# Designing a minibinder against a BTB/POZ domain-containing protein

The target is a BTB/POZ domain-containing protein from Eurotiomycetidae, and the sequence shown may be a single domain of it.

Target sequence: MVRFMYEADYDGSGSNRGRISPMLFNARVYEVAEKYSILHLKERAKTKFKDAVRTCWDMDDFSPAIKEVYTNTPSIDRGLRDIISQTAFQNIESLLRKDDFQSVLVEYPGFSADVVRLQANSSHPPPANPQRTRCNNCGYNIY

Starting minibinder: MSVKELIKMLKTADDEELLVPIIEFLEEIAEEIKKGKGSKKEREEIEEALIEIYDYADEILSN

Co-folded model of the target and the binder:
Amino acid sequence: MVRFMYEADYDGSGSNRGRISPMLFNARVYEVAEKYSILHLKERAKTKFKDAVRTCWDMDDFSPAIKEVYTNTPSIDRGLRDIISQTAFQNIESLLRKDDFQSVLVEYPGFSADVVRLQANSSHPPPANPQRTRCNNCGYNIY
Amino acid sequence: MSVKELIKMLKTADDEELLVPIIEFLEEIAEEIKKGKGSKKEREEIEEALIEIYDYADEILSN
């Protein structure tokens, strides 16, 4: 590992000034990897995008990330769209309080449709835990 | 563009204006991989280098 690279990381970050969004950056790398058919890079960018979204979904760059993904990936490419729509669904009550998120819901109907589809599929309680615990386990001689 | 030039650009990070040059640098490397020139070992080494450069850039941007 190059020692200069390490020290540049810590010394020169200026992390709160003009910093590029990790969500946007990793989304763009995912798009490059798809364009050039570099599967390993595509999977790595997906993983890093997921990590960025998990930690930063309530930050100001989440709405721009939605815009990036739904503009620059086709609807059949579910890699980033599933991450972003599932995260938005999981945090929908908090996100609906944000004006920029409400604007994205209106302007990006593909995103809104994905969230609504998740809501519809999850409107029923998560049945697997109660059903398996109560009926099948008791009658299975396994407890 | 070189890795040293990439590092300098990352240190002066700005919003999307800086993002484009960084992505274009990674894209240049990706294009070389797609051309498929050289031995299998050489192509694998270039791809590993691309991943390492990407990981480093992401680390800088994420602190």

All structures and binding outcomes here are computational predictions, not measurements.

## Helix 3 and the margins of helix 2

The first mutant changes binder Asp58 to Gln, in helix 3, and underperforms the starting design in silico by a wide margin. Asp58 hydrogen-bonds to target Asn26 and lies against target Lys48, forming a salt bridge with it. Gln is longer and neutral, so the loss of that charge pair is a plausible cause. The mutant cannot be placed reliably on the target, however, so its contacts are unknown.

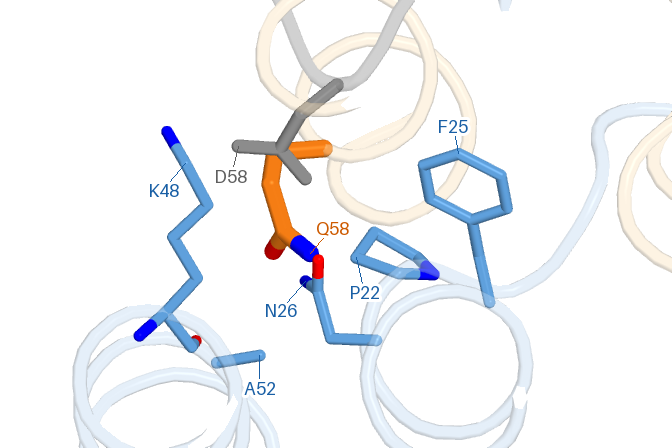
Binder Asp58 to Gln, laid onto the earlier pose near target Phe25, Asn26 and Lys48, with the old side chain gray, the new one orange and target residues blue. Here and below, any dashes link polar atoms that lie close in one sampled model; the text follows the consensus of the predictions, so the two can differ.

Binder Val20 to Ile, in helix 2, brings a large predicted loss. Neither side chain keeps a steady hold on the target. Elsewhere, binder Asp14 loses its backbone hydrogen bond with target Gly18, and binder Leu26 leaves target Phe25. The extra carbon may disturb the binder's own packing, but nothing at the mutated site shows why.

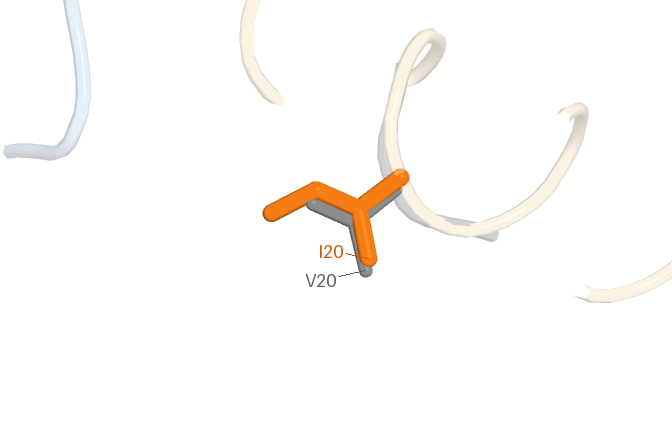
Binder Val20 to Ile, with the old binder laid onto the new pose and no target residue close enough to draw.

Changing binder Glu24 to Gln, also in helix 2, leaves the prediction essentially unchanged, and the starting design remains the running best. Neither residue engages the target consistently, so the charge seems to matter little here. The bond between binder Asp14 and target Gly18 disappears again, which suggests that losing it is not costly in itself.

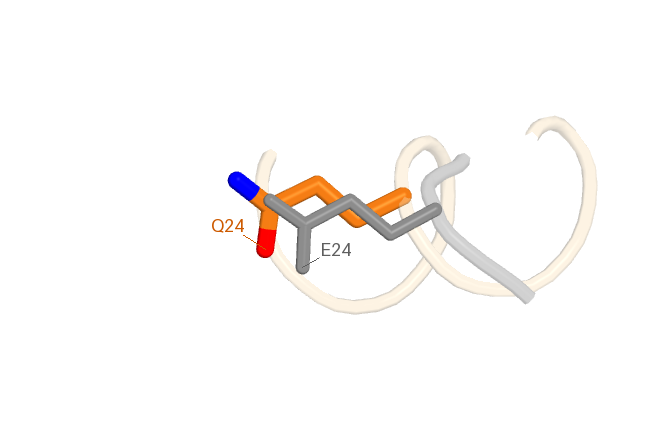
Binder Glu24 to Gln, with no target residue near enough to show.

Binder Ile51 to Glu, in helix 3, is expected to hurt considerably. Ile51 rests against target His40 and Leu41. Glu still touches Leu41, and it forms a hydrogen bond to His40 and a salt bridge with target Arg44. But the binder shifts, its Leu50 coming off target Leu41 and its Leu26 off target Phe25. A carboxylate is costly to strip of water, and the new polar bonds probably fail to repay that cost and the lost hydrophobic packing.

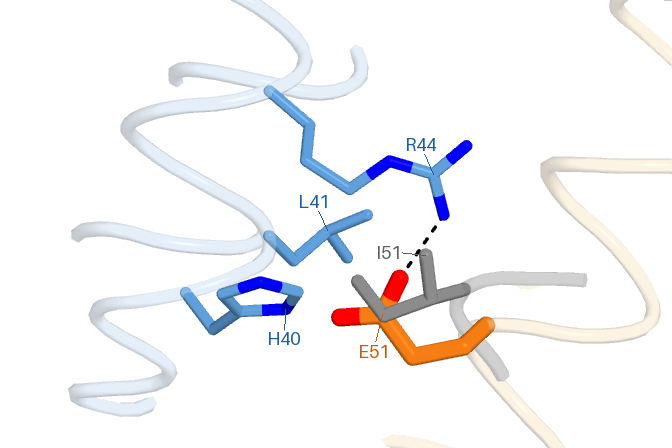
Binder Ile51 to Glu, beside target His40, Leu41 and Arg44.

The mutant with binder Glu16 to Asn, early in helix 2, underperforms badly in silico. Glu16 only grazes target Leu24, and Asn makes no lasting contact. The binder nevertheless moves: its Leu50 reaches target Ile38, while its Leu26 loses target Phe25 and its Tyr54 loses target Ala45. Asn favors helices less than Glu does, so the effect may arise within the binder.

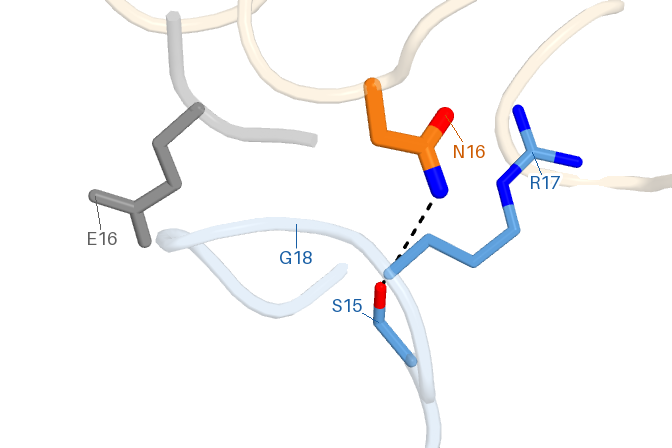
Binder Glu16 to Asn near target Ser15, Arg17 and Gly18, with the old binder laid onto the new pose.

## Helix 2 against target Lys35 and Tyr36

A large predicted loss follows from binder Glu27 to Val. Glu27 uses its whole side chain, lying against target Val32 and Tyr36 while its carboxylate forms a salt bridge with target Lys35 and a hydrogen bond to Tyr36. Val preserves the packing but can make neither polar bond. The pose moves, and although binder Glu31 picks up a hydrogen bond to target Tyr36, that is apparently a poor substitute.

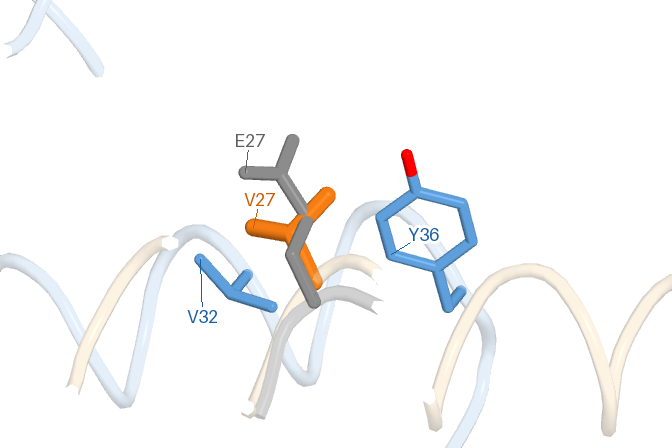
Binder Glu27 to Val beside target Val32 and Tyr36, with the old binder laid onto the new pose.

Binder Glu27 to Asp is also expected to hurt greatly. Asp keeps the charge but is one carbon shorter, and the model finds no dependable placement for this mutant. Taken with the Val result, this suggests that the position needs both an acidic group and enough length to deliver it to target Lys35 and Tyr36. The starting design is still the running best.

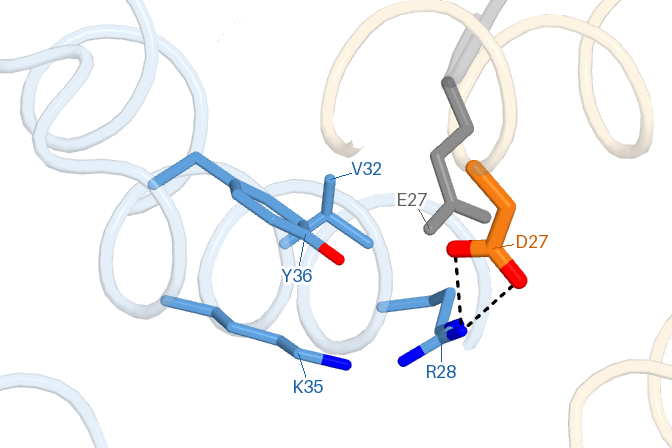
Binder Glu27 to Asp, among target Arg28, Val32, Lys35 and Tyr36.

## Helix 1 and the patch around target Phe25 and Leu41

With binder Leu6 to Phe, in helix 1, the mutant outperforms the starting design in silico and becomes the running best, so Phe6 is carried forward. Neither Leu nor Phe has a stable contact with the target. Binder Asp58 now lies against target Phe25 in place of binder Ala57, and the bond from binder Asp14 to target Gly18 is gone. The larger ring may settle the binder's helices against one another, though these small interface changes do not establish a cause.

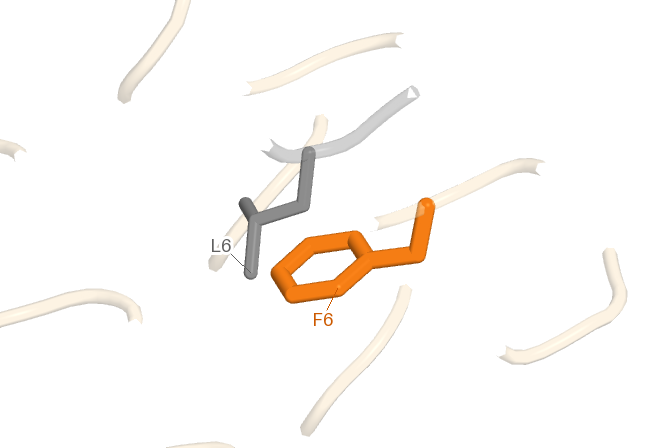
Binder Leu6 to Phe, with no target residue within drawing range.

Binder Tyr54 to Phe, in helix 3, gives a large predicted loss against the new running best. Tyr54 nestles among target Phe25, Val29, Leu41, Arg44, Ala45 and Lys48, and hydrogen-bonds to target Asn26. Phe keeps all that packing but has no hydroxyl to bond with Asn26. Binder Glu27 also loses its hydrogen bond to target Tyr36, and binder Asp55 its salt bridge with target Lys48. Some nonpolar contacts appear elsewhere, but they do not seem to replace the hydroxyl, which may hold the ring in register.

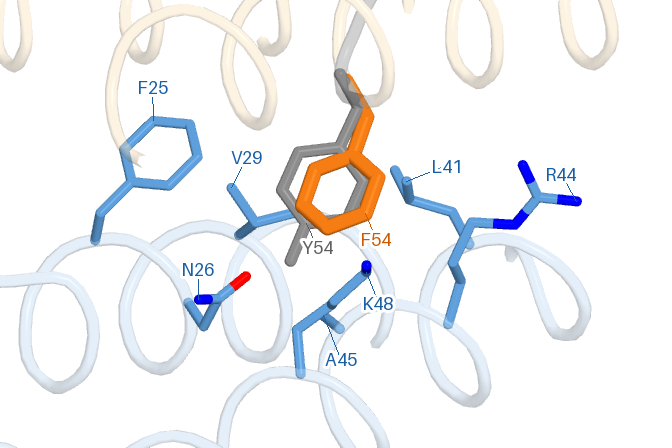
Binder Tyr54 to Phe, surrounded by target Phe25, Asn26, Val29, Leu41, Arg44, Ala45 and Lys48.

Replacing binder Leu50 with Tyr, a turn earlier in helix 3, is expected to hurt severely. Leu50 makes a simple hydrophobic contact with target Leu41, whereas the Tyr mutant yields no trustworthy model of the complex. A bulky, rigid ring with a polar tip probably fits poorly in a space that suits Leu.

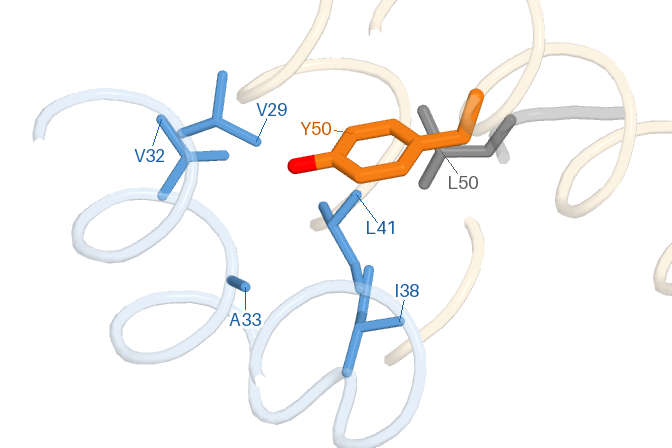
Binder Leu50 to Tyr, laid onto the earlier pose near target Val29, Val32, Ala33, Ile38 and Leu41.

Binder Val20 to Ile, now tried alongside Phe6, underperforms the running best in silico. As before, neither residue holds a contact with the target. This time binder Tyr54 slips from target Ala45 and Lys48, and binder Asp55 loses its salt bridge with that lysine. Different contacts suffer in the two backgrounds, which fits an indirect effect of added bulk at position 20.

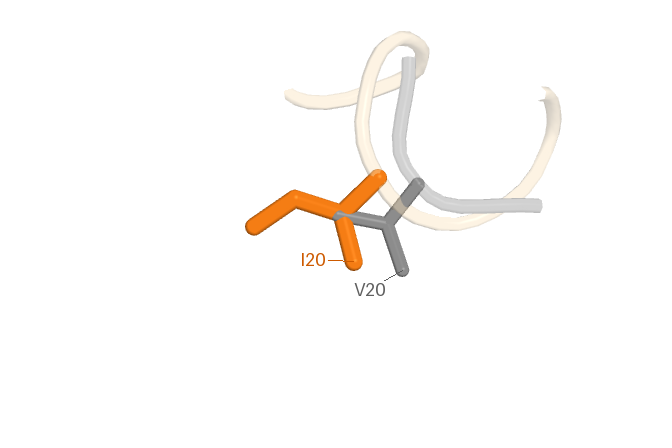
Binder Val20 to Ile in the Phe6 background, with no target residue close enough to draw.

Binder Tyr56 to Phe, in helix 3, is a predicted loss. Neither ring touches the target steadily, and no contact changes elsewhere. Removing the hydroxyl makes the site more hydrophobic, but the interface contacts do not explain the result.

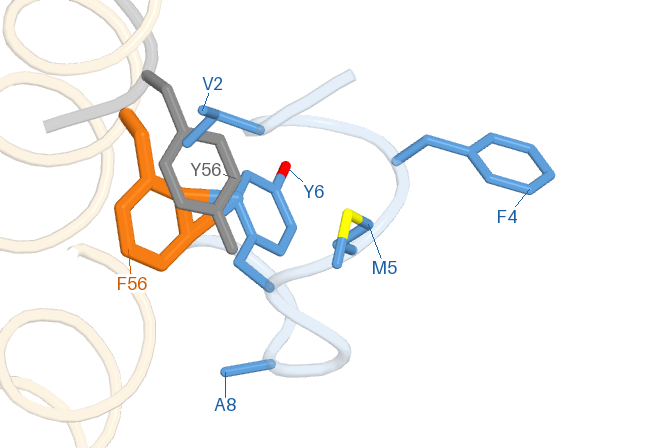
Binder Tyr56 to Phe, with target Val2, Phe4, Met5, Tyr6 and Ala8.

The mutation of binder Leu26 to Met, in helix 2, is expected to hurt. Leu26 sits against target Phe25, while the longer, more flexible Met meets target Val29 instead. New hydrogen bonds run from binder Glu31 to target Tyr36, and from binder Arg43 to the backbone of target Tyr36 and Ser37. Meanwhile, binder Glu27, Leu50 and Tyr54 lose their packing with target Val32, Leu41 and Ala45, respectively. Polar bonds at the edge appear to be a poor trade for a snug center.

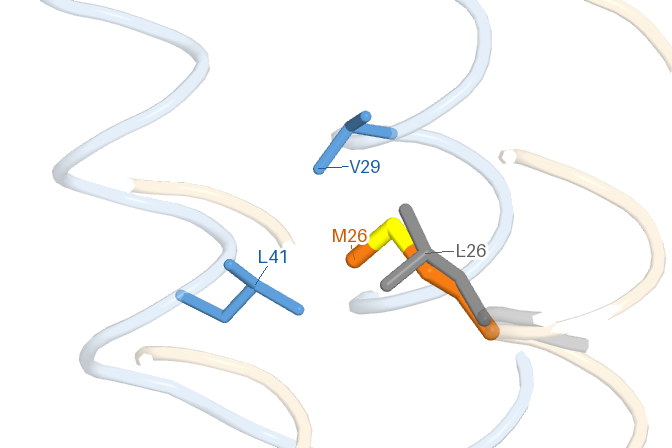
Binder Leu26 to Met near target Val29 and Leu41, with the old binder laid onto the new pose.

Binder Asp58 to Gln, repeated in the Phe6 background, underperforms heavily in silico. Here Asp58 lies against target Phe25 and Lys48 and pairs with the lysine's charge. Gln still touches Lys48 and hydrogen-bonds to target Asn26, but cannot form the salt bridge. The binder shifts, and its Asp55 loses the salt bridge with Lys48 too. Both tests of this mutation point to the negative charge as the likely reason Asp suits the site.

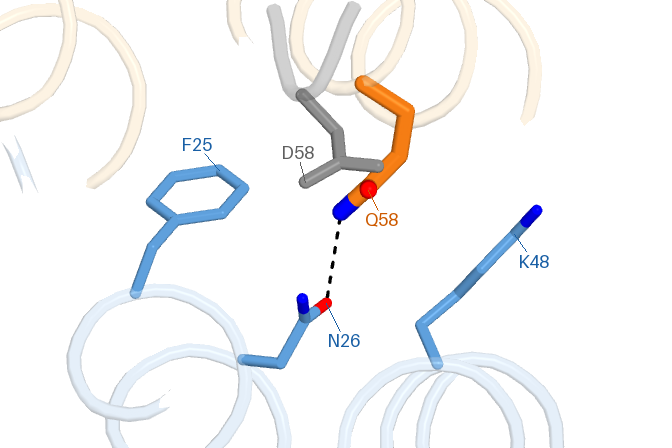
Binder Asp58 to Gln in the Phe6 background, beside target Phe25, Asn26 and Lys48.

Shortening binder Ile7 to Val, in helix 1, produces a predicted loss, and the Phe6 mutant remains the running best. Neither side chain engages the target, and the interface contacts stay the same, so they offer no explanation. The missing carbon might loosen the binder's internal packing.

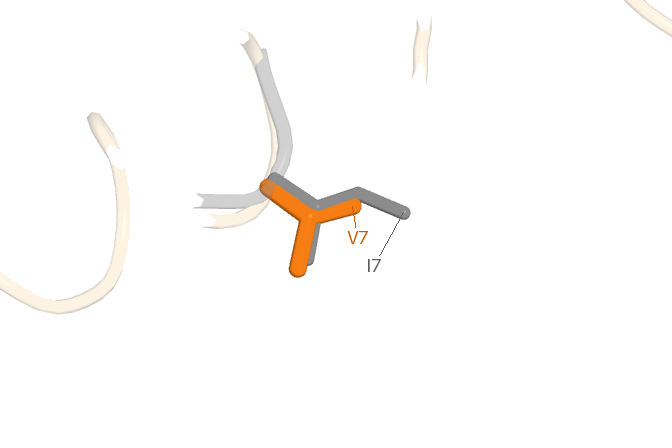
Binder Ile7 to Val, with the old binder laid onto the new pose and no target residue near enough to show.

## The target's Arg17 loop and Asn26

Binder Asp15 to Arg, at the start of helix 2, brings a predicted gain and joins Phe6 in the running best. Asp15 lies against target Arg19 and forms a salt bridge with it. Arg gives up that pairing and even puts its positive charge near target Arg17. In return, it lies along target Arg17, Gly18 and Arg19 and makes a backbone-to-backbone hydrogen bond with Arg17. Binder Ile23 also gains target Val29, while binder Asp58 leaves target Phe25. A closer fit to the loop plausibly outweighs the repulsion, which water can screen at an exposed site.

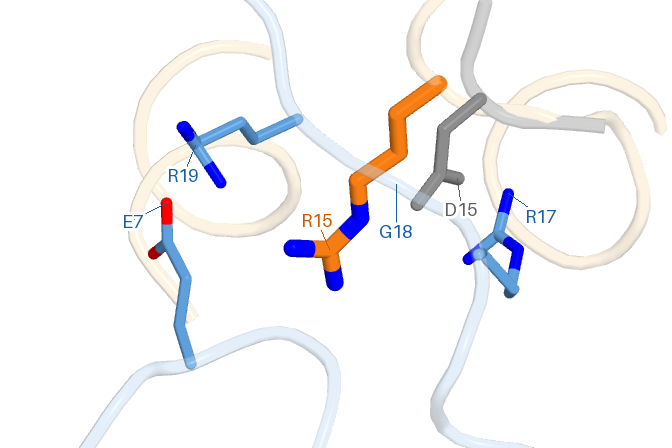
Binder Asp15 to Arg, beside target Glu7, Arg17, Gly18 and Arg19.

Binder Tyr54 to Phe, tried with both Phe6 and Arg15 present, is expected to hurt. The ring again keeps its packing and loses the hydrogen bond to target Asn26. Binder Asp58 now bonds to Asn26, which may soften the loss, but binder Lys11 and Arg15 lose their backbone hydrogen bonds to target Arg17. The hydroxyl appears useful in both backgrounds, and Tyr54 stays.

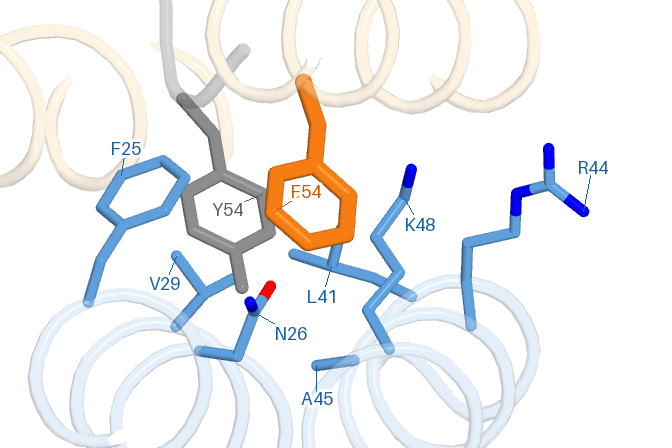
Binder Tyr54 to Phe in the Phe6 and Arg15 background, among target Phe25, Asn26, Val29, Leu41, Arg44, Ala45 and Lys48.

## What this target wants from a binder

The best design overall carries Leu6 to Phe and Asp15 to Arg. It far outperforms the starting design in silico, and its interface is predicted with confidence.

Final minibinder: MSVKEFIKMLKTADREELLVPIIEFLEEIAEEIKKGKGSKKEREEIEEALIEIYDYADEILSN

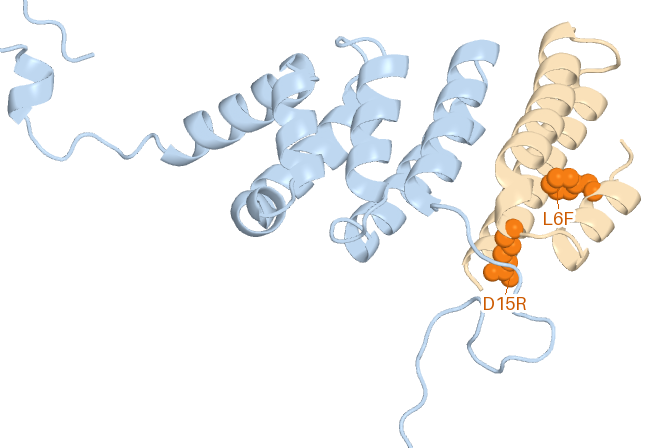
The final complex, with the target pale blue, the binder pale orange and the side chains that differ from the start as orange spheres.

The predictions favor a closely fitted hydrophobic center. Binder Leu19, Ile22, Ile23 and Leu61 gather around target Phe25, although none was mutated to test its role. Binder Leu50 and Ile51 cover target Leu41, where aliphatic side chains are preferred to the aromatic or acidic replacements tried. Binder position 54 does best as Tyr, with a ring to fill the pocket and a hydroxyl for target Asn26.

Around that center, the models favor well-placed acids: binder Glu27, long enough to reach target Lys35 and Tyr36, and binder Asp58, facing target Lys48. The untested binder Asp55 pairs with target Arg44 and Lys48. At the target's Arg17 loop, packing and backbone hydrogen bonds seem to count for more than opposite charge, and Arg is preferred to Asp at binder position 15.

The predictions also favor Phe6, Ile7, Glu16, Val20, Leu26 and Tyr56 in the binder over the alternatives tried, even though most have little direct contact with the target. They argue against shortening or neutralizing the acids at positions 27 and 58 in the ways tested, removing the Tyr54 hydroxyl, and trading central packing for extra polar bonds.